Mutating a minibinder against an XkdW family protein

The site on this XkdW family protein poses a problem of mixed chemistry: its helices expose leucine, isoleucine and valine side chains among arginines and acidic residues. A binder has to cover the greasy patches while accommodating the charges beside them. The starting design is a 93-residue minibinder that faces the site with helix 3, helix 4 and the loop that follows. All structures here are computed, and every effect on binding comes from calculation rather than experiment.

Target sequence: MTRNLGEILAWKYPDGGFVVQDDGNGPYIKAWTRKDAKPSAAQIEAWSTAYAAHQRRLAILRELAELDIQSIRAVRAKQAGNATEQDDARLASIESQAQALRQEMCSINDSLA

Starting binder sequence: SSELEELAKEYIKVSKRKYKSKEERAKALKKVRKKMQEAAKDPDEYFDFILEKAAKLHKEVEDEDDDDEAENKLKDIAILVKNRRSFLKKVLN

A model of the two together, with the target as the first chain:
């Protein structure tokens, strides 16, 4: 039972060669024109777990990139000697959030090993 | 400037090489970072360049359909920005 079956197959087979359809009772593979063997239900279930971890890892990377960009302005102010107490608080908050995200990503990477 | 663009590409390339130790990697990155800072006319040009390039990559990620390419761009952002994290450590101490 995999609600995002189309996304999972697009992730595994970016070149296509399949049709996923949902007639109201959930998605299923309606057609398979690839030379590869059609994935089993067990394989799809394993991929569903890996896909969820993959999506969370990308979301964490996006959040880390946002925090990195936000830090540039405050670091610039500190190097110029113009940082305010608010700049210092912002940098501390950014680092705390980044450390939490990096810890979560390490847990995800460990679970995928 | 075109010199900063070429050096940024070099910084990313050097960051991704294999090294025998963290210290050898840090030494190699410091050399390129110093060249980037010298190629900029002042520290503001250097920070503006890093911010602009990182923001451009971040916006490109929003439109990227290929998850592997999106991840590569996000890692490049982290590489470009990370050279300033040692400053944060000193300030927090």
């Amino acid at each position: 039972m995999t609600r995002n079956l189309g996304e999972i197959l697009a992730w595994k087979y970016p070149d296509g060669g399949f049709v996923v359809q949902d007639d109201g009772n959930g998605p299923y593979i309606k057609a398979w024109t690839r030379k590869d063997a059609k994935p089993s239900a067990a394989q799809i279930e394993a991929w569903s777990t890996a896909y969820a971890a993959h999506q969370r890892r990308l979301a964490i990377l996006r959040e880390l990139a946002e925090l990195d960009i936000q830090s540039i302005r405050a670091v610039r102010a500190k190097q110029a000697g113009n940082a305010t107490e608010q700049d210092d608080a912002r940098l501390a908050s950014i680092e705390s959030q980044a450390q939490a995200l990096r810890q979560e990503m390490c847990s995800i990477n460990d679970s995928l090993a | 400037s075109s010199e900063l663009e070429e050096l940024a590409k070099e910084y990313i390339k050097v960051s991704k090489r294999k090294y025998k130790s963290k210290e050898e990697r840090a030494k190699a990155l410091k050399k390129v970072r110093k060249k980037m800072q010298e190629a900029a006319k002042d520290p503001d040009e250097y920070f503006d360049f890093i911010l602009e390039k990182a923001a451009k990559l971040h916006k490109e990620v929003e439109d990227e359909d290929d998850d592997d390419e999106a991840e590569n761009k996000l890692k490049d952002i982290a590489i470009l920005v990370k050279n300033r994290r040692s400053f944060l450590k000193k300030v927090l101490n």

1. The first candidate combines F47Y and D48N in helix 3. Binder Phe47 rests against target Val75, Arg76 and Gln79, and binder Asp48 forms a salt bridge with that arginine. Given these mutations, the candidate is expected to fall far short of the starting design in binding the target. No reliable bound arrangement emerges, so new contacts cannot be described. The added hydroxyl, the lost charge or both may be responsible, and neither mutation is kept.

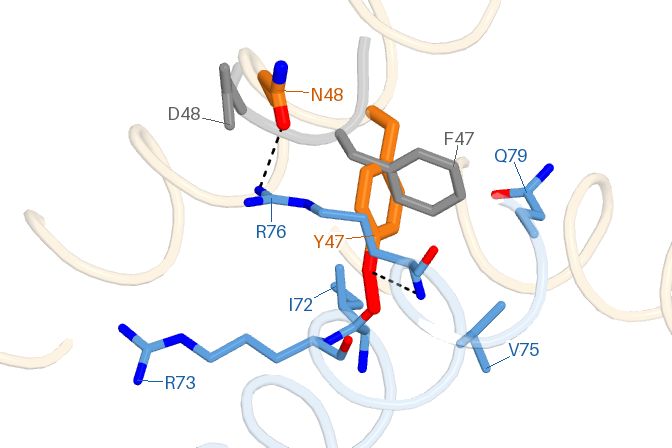
F47Y and D48N near target Val75, Arg76 and Gln79, with old side chains in gray, new ones in orange and target residues in blue. In every panel, a dashed line is a polar contact in that particular model; a bond that most other predictions lack is treated as absent in the text.

2. This candidate pairs L51Y in helix 3 with L92Y in the loop. Binder Leu51 lies against target Ile72 and Arg73, while binder Leu92 only grazes target Ala92. With both mutations, the binder ends up with better predicted binding and becomes the running best. Tyr51 covers target Ile69 and Ile72, and Tyr92 finds no lasting partner. Binder Phe87 and Leu88 lose contact with target Gln79 and Val75, respectively. A ring spanning two isoleucines is a plausible benefit, but the effects of the two mutations are not separated.

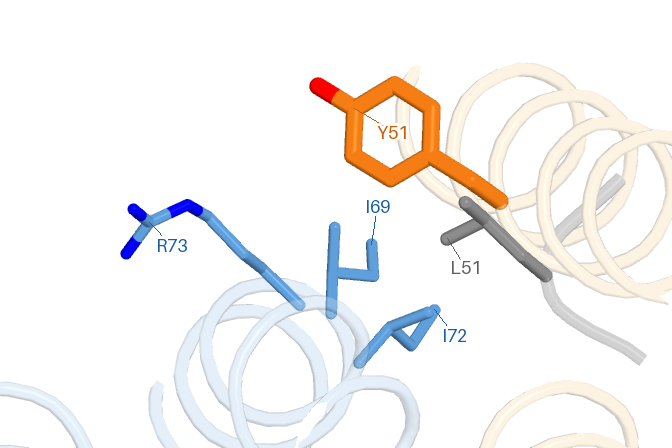
L51Y beside target Ile69, Ile72 and Arg73.

3. R84M replaces a helix 4 arginine that leans on target Asp68 and forms a salt bridge with it. For binding to the target, the mutation is computed to be beneficial, and it is carried forward. Met84 settles on target Ile72 and the binder shifts position. Binder Arg85 gains a hydrogen bond to target Ser71, binder Val61 gains a backbone hydrogen bond to target Arg62, and binder Leu88 reaches target Arg76, while binder Ala54 leaves target Ile69. A flexible nonpolar side chain probably suits this patch, though the shift itself may contribute.

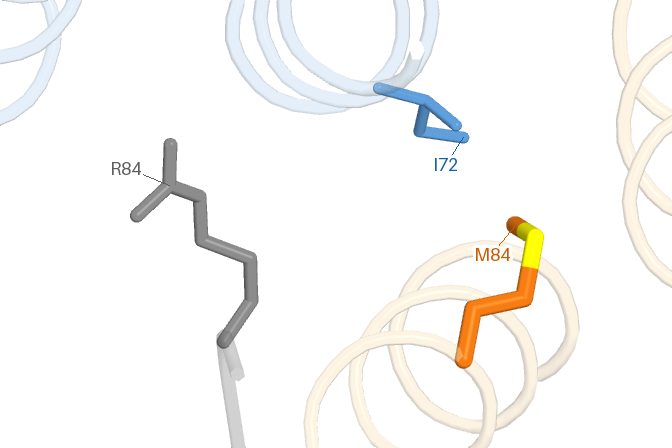
R84M beside target Ile72, with the old binder laid onto the new pose.

4. R85S and L88K change helix 4 and the loop. Binder Arg85 hydrogen-bonds to target Ser71 and touches Val75, and binder Leu88 contacts target Val75, Arg76 and Gln79. Against the running best, the pair is predicted to leave binding about unchanged, and it is set aside. Ser85 makes a backbone hydrogen bond to target Gln79, which Lys88 only brushes. Binder Met84 picks up target Val75 as other contacts come and go, so gains may offset losses.

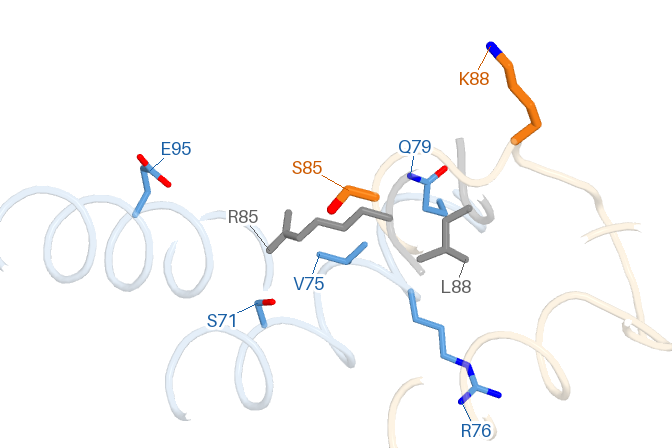
R85S and L88K near target Ser71, Val75, Arg76 and Gln79.

5. E71Q neutralizes a helix 4 glutamate that forms a salt bridge with target Arg57 and rests on Leu61. Given this mutation, the candidate is expected to roughly equal the running best in binding, and Glu71 stays. Gln71 gives up the salt bridge but still lies on target Leu61. The charge pair seems to add little, as is common where water competes for both partners.

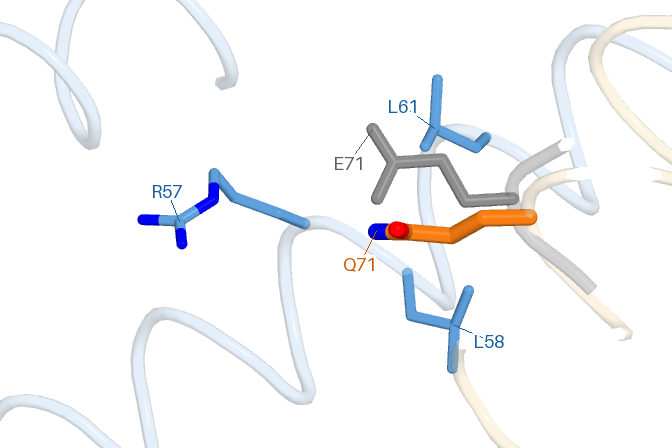
E71Q beside target Arg57, Leu58 and Leu61.

6. A55E and H58W both sit in helix 3. Binder Ala55 scarcely reaches target Ile69, while binder His58 lies across target Ala65, Glu66 and Ile69. With this pair, the modelled binder ends up binding about as well as before, and neither mutation is kept. Glu55 and Trp58 have the same partners as the residues they replace, which suggests that the larger side chains find little more to grip.

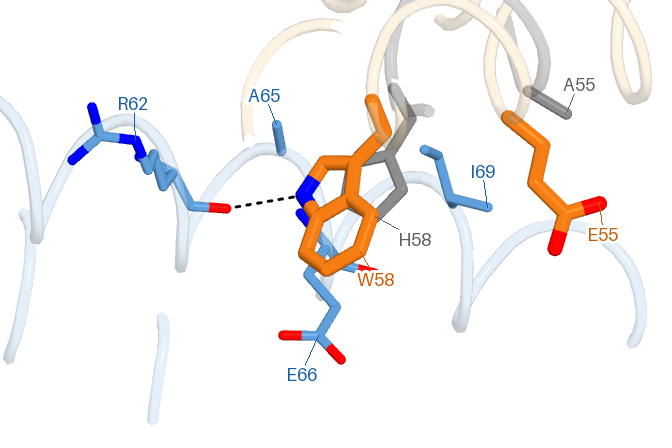
H58W and A55E near target Ala65, Glu66 and Ile69.

7. E71P returns to the binder glutamate that pairs with target Arg57 and contacts Leu61. For binding to the target, the mutation is predicted to be harmful, and it is dropped. Pro71 touches target Leu58 instead, and binder Asp67 loses its hydrogen bond to target His54 and its packing against His54 and Leu58. Binder Glu62 also comes close to the like charge of target Glu66. Since glutamine is tolerated without the salt bridge, the likelier cause is proline distorting this part of helix 4.

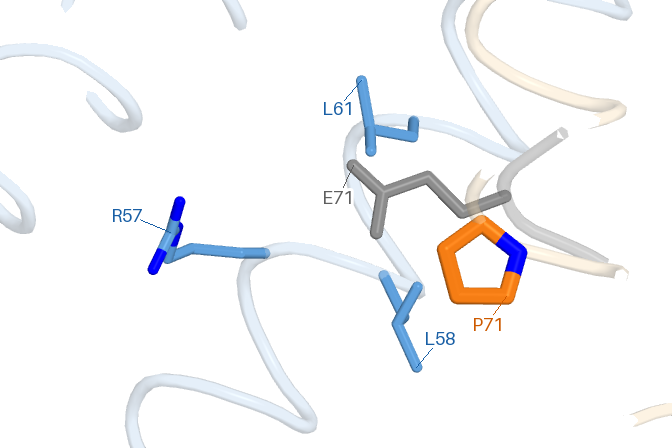
E71P beside target Arg57, Leu58 and Leu61.

8. L74Q puts an amide in place of a helix 4 leucine that nestles against target Leu61 and Arg62. Against the running best, the mutation is predicted to give a poorer binder, so Leu74 stays. Gln74 reaches the same two residues, but the backbone hydrogen bond from binder Val61 to target Arg62 disappears. A leucine and an arginine's hydrocarbon stem offer a largely nonpolar surface, which probably does not repay an amide for shedding its water.

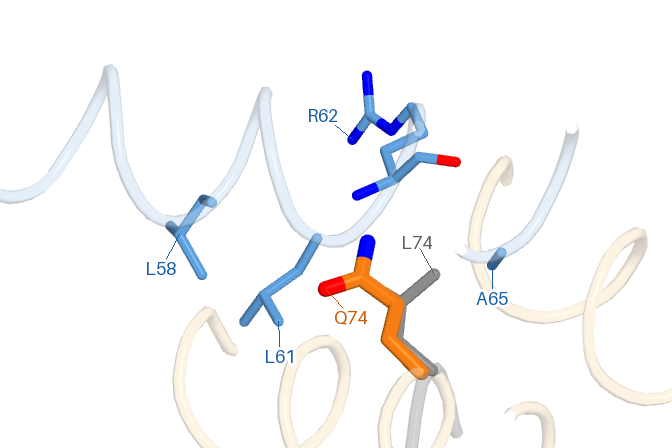
L74Q near target Leu58, Leu61, Arg62 and Ala65.

9. Y92W enlarges the loop tyrosine, which in the running best lies against target Gln79 and Ala80. Given this mutation, the candidate is expected to surpass the running best in binding, and it takes its place. Trp92 itself only skims target Gln79. Binder Asp44 gains a backbone hydrogen bond and packing with target Arg76, and binder Phe47 trades target Ile72 for Val75, while contacts with target Arg62 and Ala65 are lost. The tryptophan's own contacts do not explain the gain, which may come from a change in how helix 3 sits.

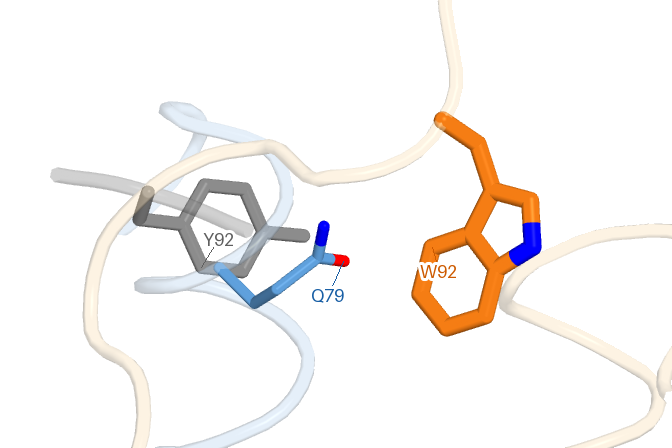
Y92W beside target Gln79, with the old binder laid onto the new pose.

10. V91N changes a loop valine that is only just in reach of target Gln79. With this mutation, the binder ends up with about the same predicted binding, and Val91 is retained. Asn91 has no persistent contact with the target. The position appears too peripheral for this change in polarity to matter.

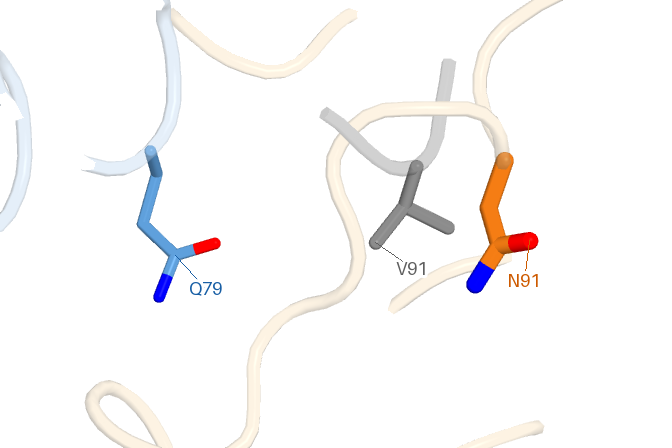
V91N beside target Gln79.

11. Y51N removes the helix 3 ring that covers target Ile69 and Ile72. For binding to the target, the mutation is computed to be of little consequence, and Tyr51 stays. Asn51 touches only Ile72 of that pair, and binder Asp44 stops packing against target Arg76. The ring therefore looks dispensable in this design, a caution against crediting it alone for the gain in candidate 2.

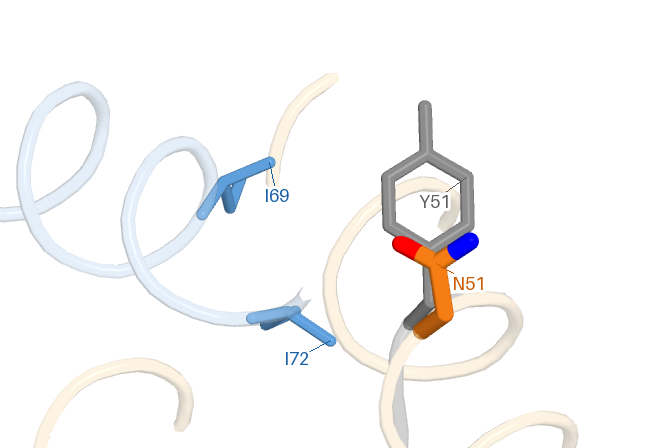
Y51N beside target Ile69 and Ile72.

12. This candidate joins F47Q in helix 3 to K89S in the loop. Binder Phe47 contacts target Val75, Arg76 and Gln79, whereas binder Lys89 has no regular partner. Against the running best, the pair is predicted to weaken binding, and it is dropped. Gln47 hydrogen-bonds to and rests on target Arg76 but loses the other two residues, and Ser89 remains unengaged. Binder Asp44 loses its backbone hydrogen bond and packing with target Arg76. The missing ring is a plausible cause, although an effect of K89S cannot be excluded.

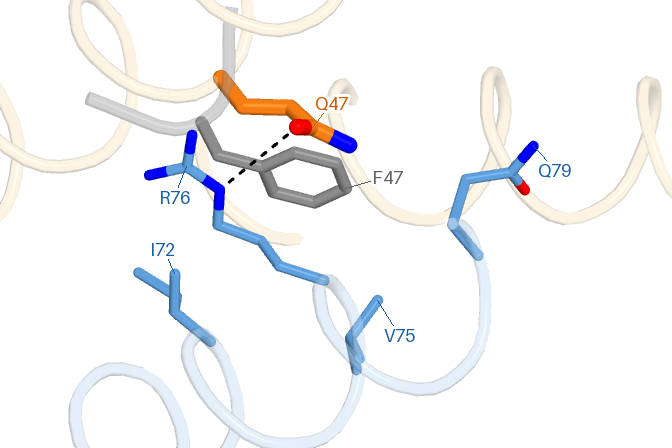
F47Q near target Val75, Arg76 and Gln79.

13. L88Y replaces a loop leucine that now leans on target Lys78. Given this mutation, the candidate is expected to bind about as well as the running best, and Leu88 is retained. Tyr88 keeps target Lys78 and adds Val75, while binder Asp44 no longer packs against target Arg76. The added contact may be worth little because binder Phe47 and Met84 already cover that valine.

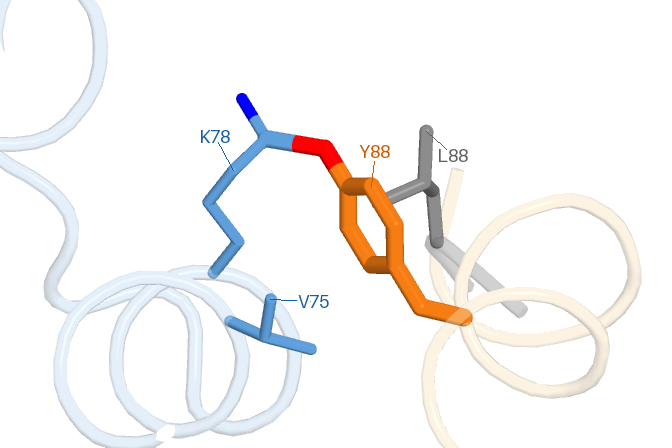
L88Y beside target Val75 and Lys78.

14. F47D and A78R place a charge in each of helices 3 and 4. Binder Phe47 spans target Val75, Arg76 and Gln79, and binder Ala78 makes only glancing contact with target Asp68. With these mutations, the binder ends up with far worse predicted binding, and both are discarded. Asp47 forms a salt bridge with target Arg76, and Arg78 forms one with target Asp68 but also approaches target Arg102. Target Val75 loses both the ring and binder Met84, and binder Asp44 loses its backbone hydrogen bond to target Arg76. Lost nonpolar cover and charge repulsion may together outweigh the new salt bridges.

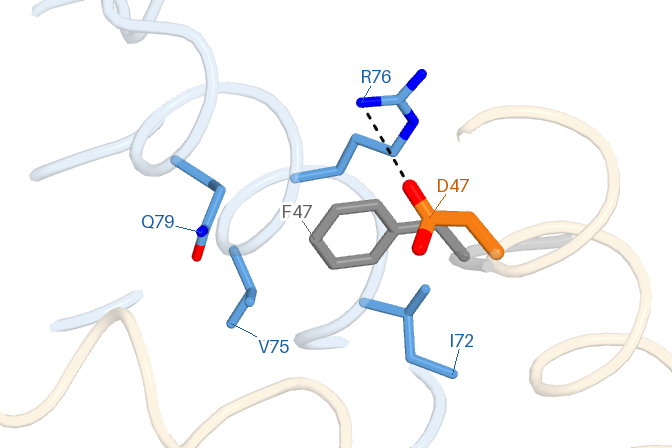
F47D near target Val75, Arg76 and Gln79.

15. E71F and V81H introduce rings along helix 4. Binder Glu71 engages target Arg57 and Leu61, and binder Val81 sits against target Asp68. For binding to the target, the pair is predicted to be very harmful, and it is not kept. The binder cannot be placed on the target with confidence, so there are no contacts to explain the result. Crowding by either ring is possible, and the tolerance of E71Q argues against lost charge alone.

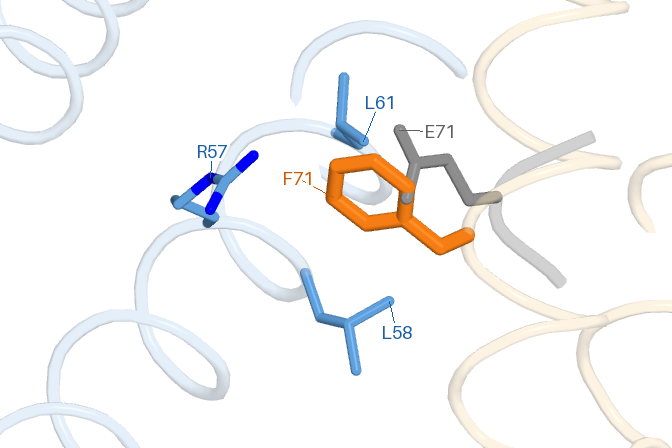
E71F beside target Arg57, Leu58 and Leu61.

16. A54I and H58L make helix 3 more hydrophobic. Binder Ala54 touches target Ile69, and binder His58 touches target Glu66 and Ile69. Against the running best, the pair is predicted to give a much poorer binder, and it is dropped. Ile54 and Leu58 keep those partners, and binder Arg85 gains a salt bridge with target Asp68. However, binder Asp44 loses its backbone hydrogen bond and packing with target Arg76, and binder Phe47 leaves target Val75. Extra bulk at position 54 could tilt the helix, but neither mutation is tested alone.

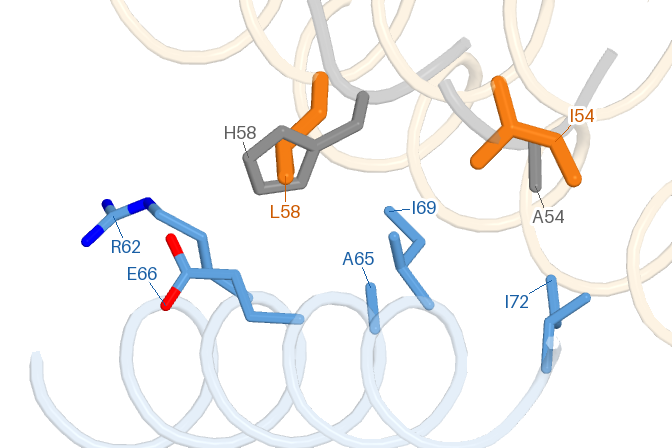
H58L and A54I near target Glu66 and Ile69.

The best design overall is candidate 9, which carries L51Y, R84M and L92W relative to the start. It is predicted to bind far better than the starting design, and its interface is modelled with confidence.

Final binder sequence: SSELEELAKEYIKVSKRKYKSKEERAKALKKVRKKMQEAAKDPDEYFDFIYEKAAKLHKEVEDEDDDDEAENKLKDIAILVKNMRSFLKKVWN

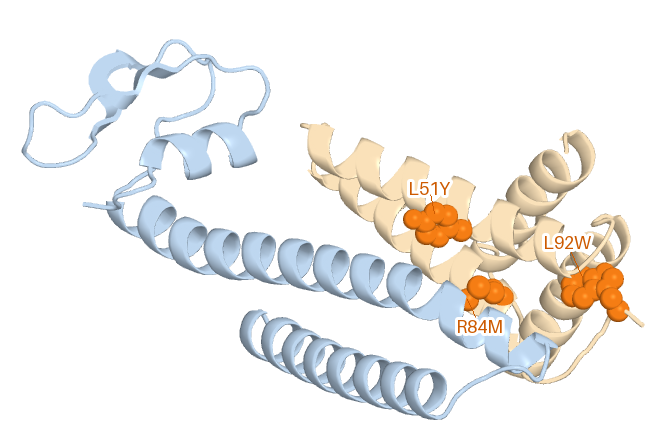
The final complex, with the target in pale blue, the binder in pale orange and the side chains that differ from the start as orange spheres.

The predictions favor a binder that lays nonpolar side chains along the target's hydrophobic strip: Leu74 on target Leu61 and Arg62, Met84 on target Ile72 and Val75, and Phe47 across target Val75, Arg76 and Gln79. Single mutations support the first two. Phe47 is changed only alongside other mutations, though always with a predicted loss. Acidic residues flank this core, with binder Asp44 and Asp48 at target Arg76 and binder Asp67 at target His54, but their separate contributions are untested.

In the loop, the predictions favor tryptophan over tyrosine at binder position 92, apparently for an indirect reason. Binder positions 51, 88 and 91 tolerate the substitutions tried, and position 71 accepts glutamate or glutamine. The predictions argue against proline at 71, against trading nonpolar cover for hydrogen bonds or salt bridges, and against the combinations E71F with V81H and A54I with H58L, each of which enlarges a small residue already touching the target.